# Minibinder substitutions against a TusA family sulfurtransferase

The helical face of this TusA family sulfurtransferase from Solirubrobacterales posed a problem of mixed chemistry. Nonpolar side chains lay among lysine, arginine and glutamate, so a binder had to cover greasy surface next to charges that are costly to take out of water.

Target sequence: MATETLDITDELCPLTWVKTKIALERLAPGDVLTVICPAGEALENVPRSAAEAGHQVALEGHAVRIVRR

Starting minibinder, 90 residues: SPEERDEAIGAAVLSVIVAIADGGSPEAFIASQSPEARRVLREFRKDAGDDIKELAKNGKSIEEMVEILAKRYGKYRKYLRKALAFLKSR

This is the structural model for those sequences.
Amino acid sequence: MATETLDITDELCPLTWVKTKIALERLAPGDVLTVICPAGEALENVPRSAAEAGHQVALEGHAVRIVRR
Amino acid sequence: SPEERDEAIGAAVLSVIVAIADGGSPEAFIASQSPEARRVLREFRKDAGDDIKELAKNGKSIEEMVEILAKRYGKYRKYLRKALAFLKSR
Repeated sequence: MATETLDITDELCPLTWVKTKIALERLAPGDVLTVICPAGEALENVPRSAAEAGHQVALEGHAVRIVRR
Repeated sequence: SPEERDEAIGAAVLSVIVAIADGGSPEAFIASQSPEARRVLREFRKDAGDDIKELAKNGKSIEEMVEILAKRYGKYRKYLRKALAFLKSR
């Protein structure tokens, strides 16, 4: 299990999800990506899009913890 | 500047690719873009949209898709190269 952190606090949607998806593609199933999101839409869009893609998702303040499926 | 515009359109092209690969519609995103970007993105979707769907069905990653599309679509190659640079800048 690898754990990686992605800081997208200077990004705007939809690039927030785009960068997150690409980071997840570089991980193996079971690996963990922690995404540090900007305030606003990304805290709704990133966890929603990751869950729709089939990953396990938890919100921890302004960090979204994603377990790659 | 022309460089900044091309970079912006490249990021937008990447966003369209991801939307189509996710099985969604990029139309709301395209509609939100400047008139020039909107025109490029609609043409790109029309020209490459079916290819993107097929590449996604075949398990290609976003990076692989962008590389393949850059080889297939000379008209969009400068934007696809900007999309690749965006992916690799992480």

All structures and shifts in binding came from computation, not from experiment. Each mutant was built on, and compared with, the template, meaning the best design at that point.

## Helices 1, 2 and 4

Threonine in place of the binder's Asp22 was expected to reduce affinity sharply. From helix 1, the aspartate had made a hydrogen bond to target Trp17 and a salt bridge with target Lys21. The mutant could not be placed reliably on the target, perhaps because a neutral hydroxyl cannot do both jobs of a carboxylate.

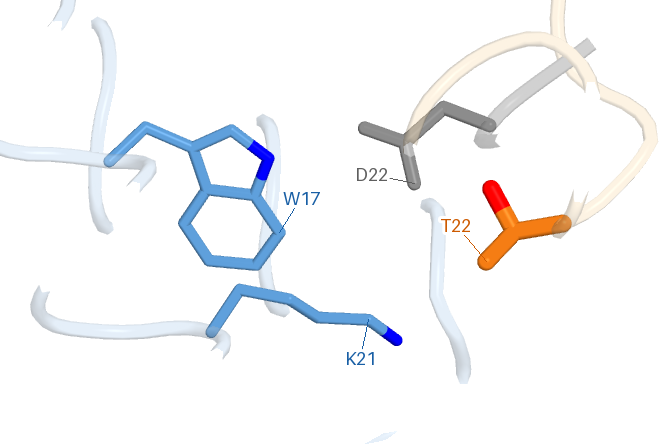
Threonine (orange) in place of binder Asp22 (gray), with target Trp17 and Lys21 (blue). Only one of the repeated predictions is pictured each time, with dashes for its possible hydrogen bonds; the text follows the consensus of the predictions, so the two can differ.

With lysine in place of Ile62, on helix 4, the binder underperformed badly in silico. Isoleucine had rested against target Lys21, Ile22 and Glu25, with a backbone hydrogen bond to the glutamate. No dependable complex emerged, but a positive charge probably suited neither the nonpolar contact nor the neighbouring target lysine.

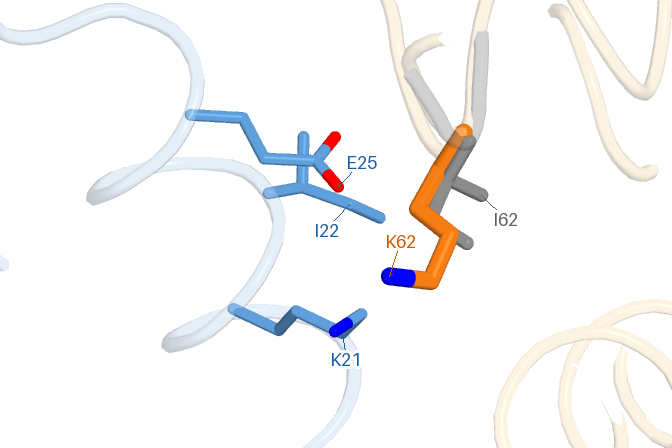
Lysine in place of binder Ile62, overlaid on the template's pose, with target Lys21, Ile22 and Glu25.

A mutant carrying serine in place of Phe29 underperformed in silico. The ring, on binder helix 2, had covered target Pro14, whereas the mutant's binding mode was uncertain. Small, polar serine presumably offered the proline too little nonpolar surface.

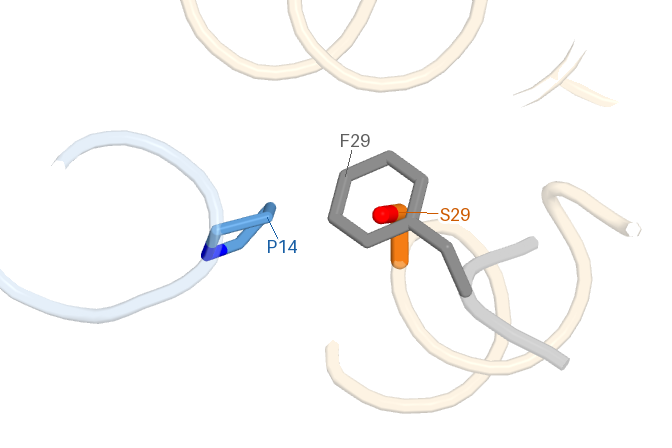
Serine in place of binder Phe29, with target Pro14.

Tryptophan in place of binder Asp22 brought a large drop in expected affinity. No convincing arrangement of the two proteins was found. The indole lacked the charge that had paired with target Lys21, and its bulk may also have been hard to fit beside target Trp17.

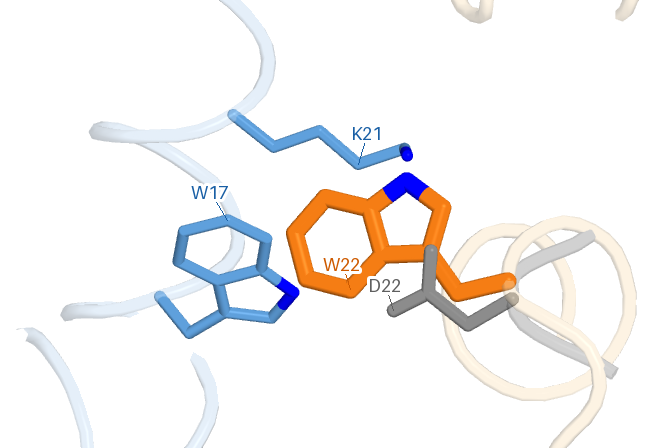
Tryptophan in place of binder Asp22, overlaid on the template's pose, with target Trp17 and Lys21.

## The C-terminus and the loop before helix 4

Isoleucine in place of the binder's Arg90 was expected to enhance affinity greatly. The arginine had held its positive charge close to target Arg26. Isoleucine instead lay against target Lys19 and Ile22 and formed a backbone hydrogen bond with that arginine. Relief of repulsion and new packing probably both helped, and this mutant became the template.

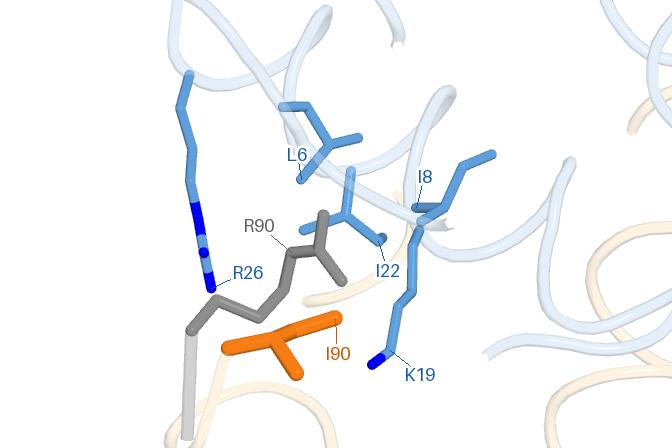
Isoleucine in place of binder Arg90, with target Leu6, Ile8, Lys19, Ile22 and Arg26.

With threonine in place of Ser61, the binder outperformed that template in silico. The loop serine had only grazed target Glu25, whereas threonine settled against it. The extra methyl group plausibly added contact surface without giving up the hydroxyl. The substitution was carried forward alongside Ile90.

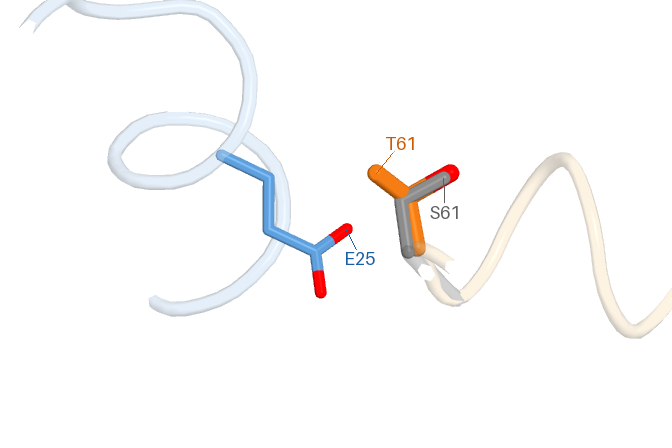
Threonine in place of binder Ser61, with target Glu25.

## Helices 1 and 5 and a flanking loop

Arginine in place of binder Ser15 underperformed by a wide margin in silico. Serine had sat just within reach of target Pro14, Leu15 and Val18. Arginine pressed on the proline, and binder Ala11 gained contact with target Pro14 and Leu15. Elsewhere, however, binder Thr61 and Ile62 lost their packing against target Glu25, and binder Glu63 lost its salt bridge to target Arg26. The long side chain may have tilted the binder away from those partners.

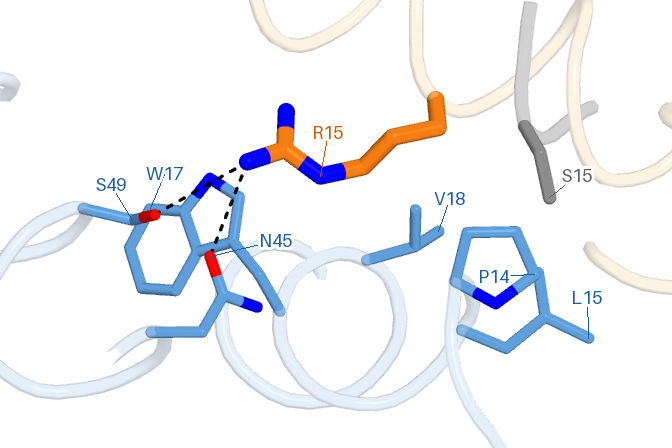
Arginine in place of binder Ser15, with target Pro14, Leu15, Trp17, Val18, Asn45 and Ser49.

Expected affinity fell steeply with isoleucine in place of binder Asp22. A hydrocarbon side chain could supply neither the hydrogen bond to target Trp17 nor the salt bridge to target Lys21, which may be why the complex was left poorly defined.

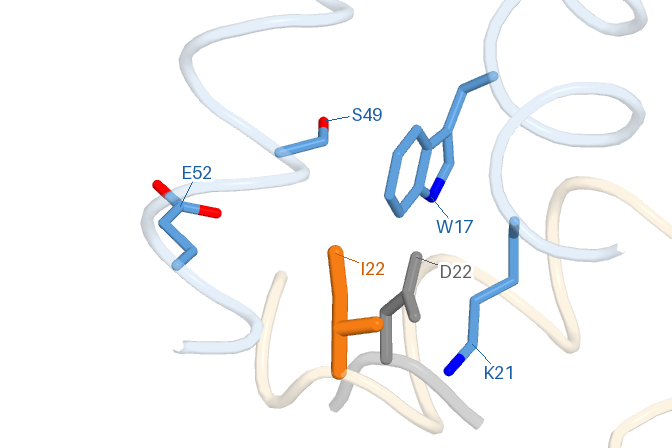
Isoleucine in place of binder Asp22, with target Trp17, Lys21, Ser49 and Glu52.

The mutant with isoleucine in place of Leu87, on helix 5, far outperformed the template in silico. Both isomers leaned on target Ile22 and made a backbone hydrogen bond to target Arg26, so the local contacts did not explain the gain. Binder Ala11 now met target Leu15, suggesting a subtle change in seating. Ile87 joined Thr61 and Ile90 in the template.

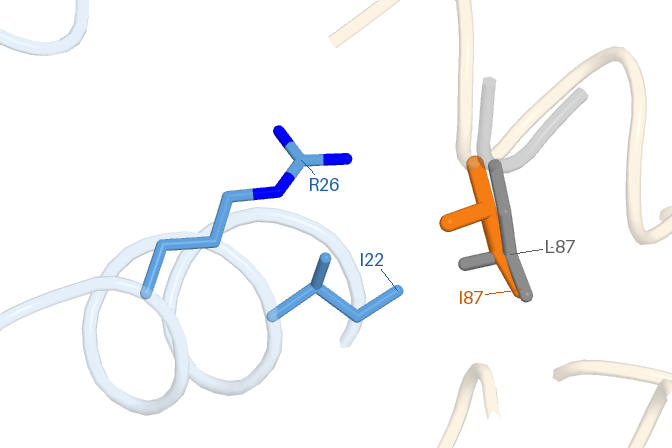
Isoleucine in place of binder Leu87, with target Ile22 and Arg26.

Lysine in place of binder Gly24 left expected affinity essentially unchanged. The loop glycine had no lasting partner, while lysine formed a salt bridge with target Glu52 but also approached target Arg48. Attraction and repulsion may have cancelled, and the template kept glycine.

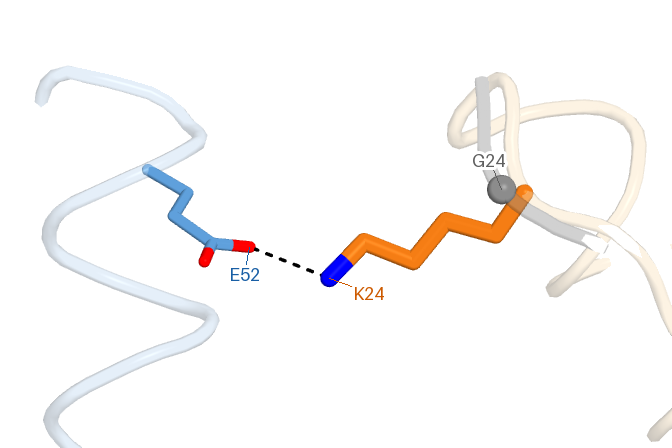
Lysine in place of binder Gly24, with target Glu52.

Isoleucine in place of Leu14, on binder helix 1, was expected to reduce affinity. Either side chain touched target Val18. The binder's own Val18 gained contact with target Lys21, but binder Ile62 no longer packed against target Glu25. Branching closer to the backbone may have shifted the fit at the expense of helix 4.

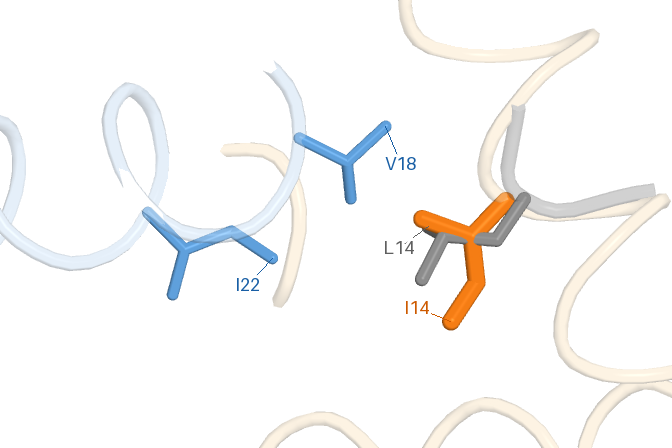
Isoleucine in place of binder Leu14, with target Val18 and Ile22.

With tyrosine in place of Lys88, the binder performed on a par with the template in silico. Both residues merely brushed target Arg26, suggesting that this helix 5 position was too peripheral for the change in chemistry to matter. Lysine stayed.

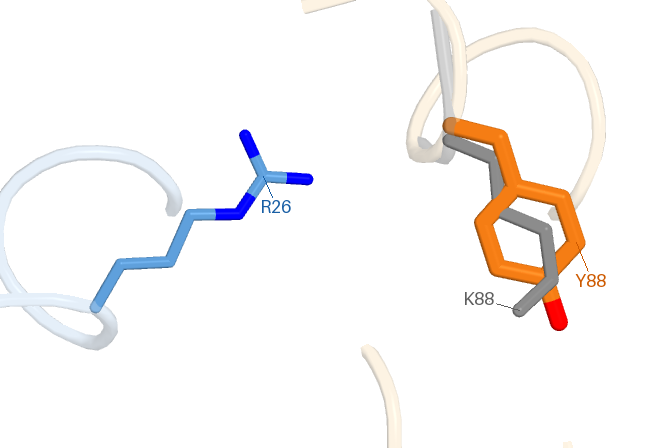
Tyrosine in place of binder Lys88, with target Arg26.

## Helices 3 and 4

Histidine in place of binder Ile62 was expected to reduce affinity severely. It kept the contacts with target Lys21 and Glu25, including the backbone hydrogen bond, and added another hydrogen bond to the glutamate. Packing against target Ile22 disappeared, however, as did the bond from binder Asp22 to target Trp17. The added polar contact apparently could not make up for these losses.

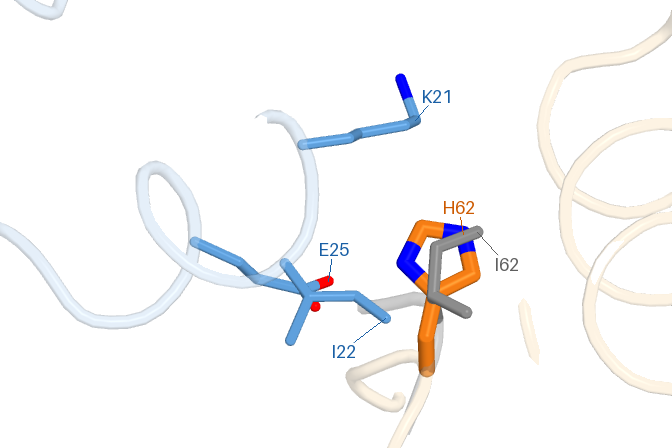
Histidine in place of binder Ile62, with target Lys21, Ile22 and Glu25.

Arginine in place of binder Lys57 made no appreciable difference in silico. The substitution preserved the charge at a helix 3 position where neither side chain consistently reached the target, and it was not retained.

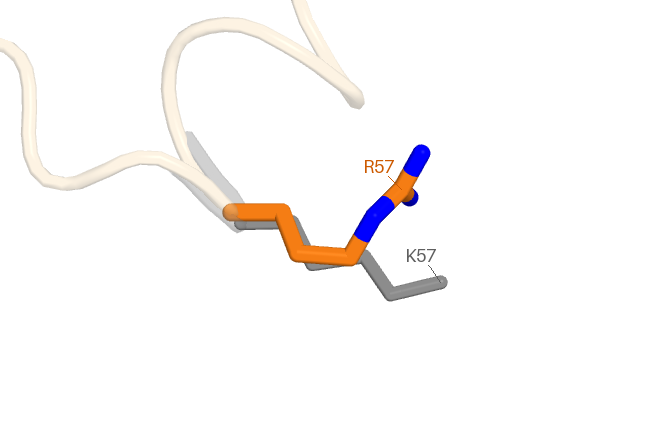
Arginine in place of binder Lys57, with no target residue near enough to be drawn.

## Helices 1 and 2

A binder with phenylalanine in place of Asp22 underperformed heavily in silico. As with threonine, tryptophan and isoleucine, its position on the target was unresolved. These replacements differed widely in size and shape, pointing to loss of the carboxylate that engaged target Trp17 and Lys21 as the likely common cause.

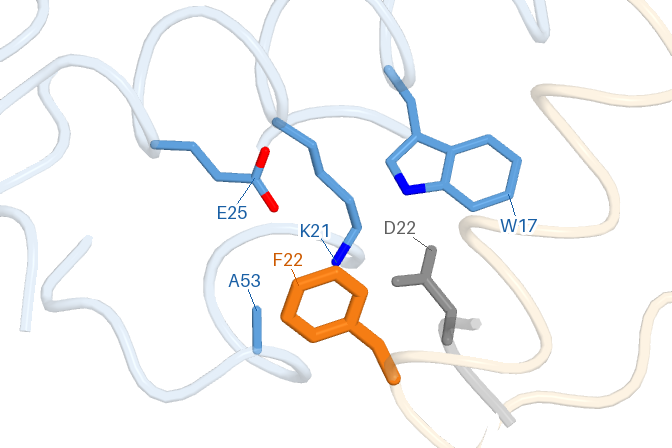
Phenylalanine in place of binder Asp22, with target Trp17, Lys21, Glu25 and Ala53.

Isoleucine in place of binder Phe29 roughly matched the template in silico. It covered target Pro14 as the ring had, implying that a sizeable nonpolar group was enough and that it need not be aromatic. Phenylalanine remained in the template.

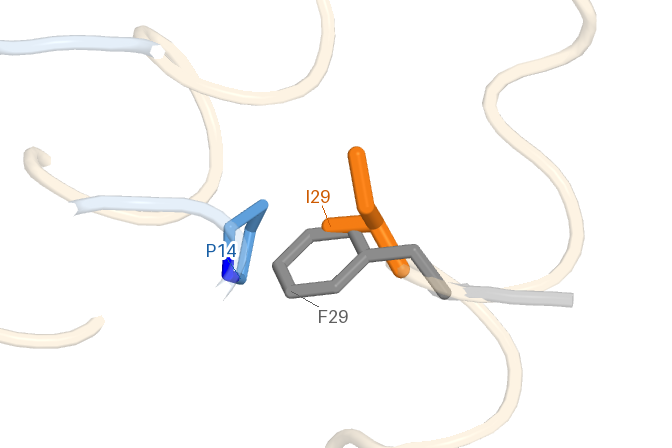
Isoleucine in place of binder Phe29, with target Pro14.

A large reduction in affinity was expected from arginine in place of the binder's Val18. That valine had nestled against the target's Val18, and the mutant yielded no trustworthy bound structure. A long, charged side chain was probably incompatible with this compact hydrophobic contact.

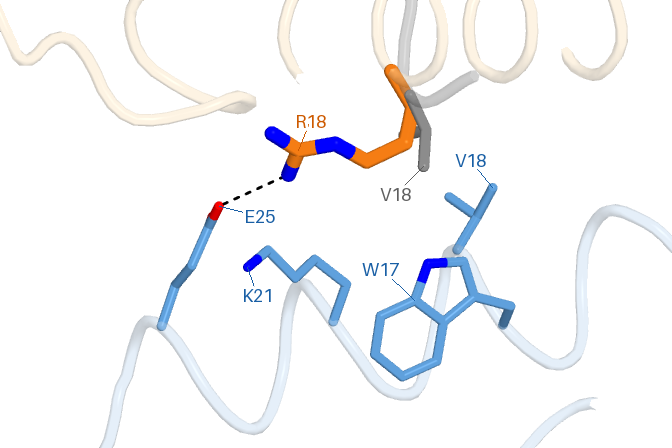
Arginine in place of binder Val18, with target Trp17, Val18, Lys21 and Glu25.

Lysine in place of binder Phe29 underperformed in silico. It still lay against target Pro14, and binder Ser15 gained packing there too, so contacts alone did not account for the decline. Read alongside serine and isoleucine at this position, the result suggested that the proline was best covered by a wholly nonpolar side chain.

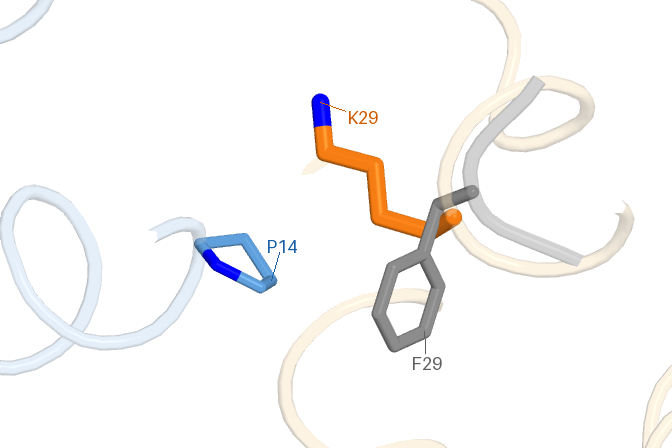
Lysine in place of binder Phe29, with target Pro14.

## The interface as a whole

The best design of the series combined threonine in place of Ser61 with isoleucine in place of both Leu87 and Arg90. It far outperformed the starting binder in silico, and its interface was predicted with confidence.

Final sequence: SPEERDEAIGAAVLSVIVAIADGGSPEAFIASQSPEARRVLREFRKDAGDDIKELAKNGKTIEEMVEILAKRYGKYRKYLRKALAFIKSI

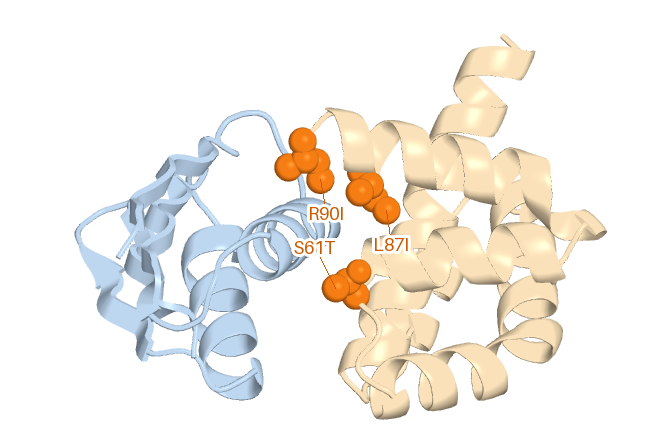
The final complex, with the target pale blue, the binder pale orange and the substituted binder side chains Thr61, Ile87 and Ile90 as orange spheres.

The predictions favored a broad nonpolar surface with a charged anchor, binder Asp22, facing target Trp17 and Lys21. Binder Leu14 and Val18 covered target Val18, binder Ala11 and Phe86 met target Leu15, and phenylalanine or isoleucine at binder position 29 suited target Pro14. Isoleucines at binder positions 62, 87 and 90 gathered around target Ile22, with backbone hydrogen bonds to target Glu25 or Arg26. Threonine was preferred to serine at binder position 61, beside that glutamate.

The same predictions argued against neutral replacements for binder Asp22, against polar or charged residues at binder positions 18, 29 and 62, and against arginine at positions 15 and 90. Shape counted as well as polarity, since isoleucine was favored over leucine at binder position 87 and the reverse held at 14. A new contact was not favored when it came at the cost of established ones elsewhere in the interface.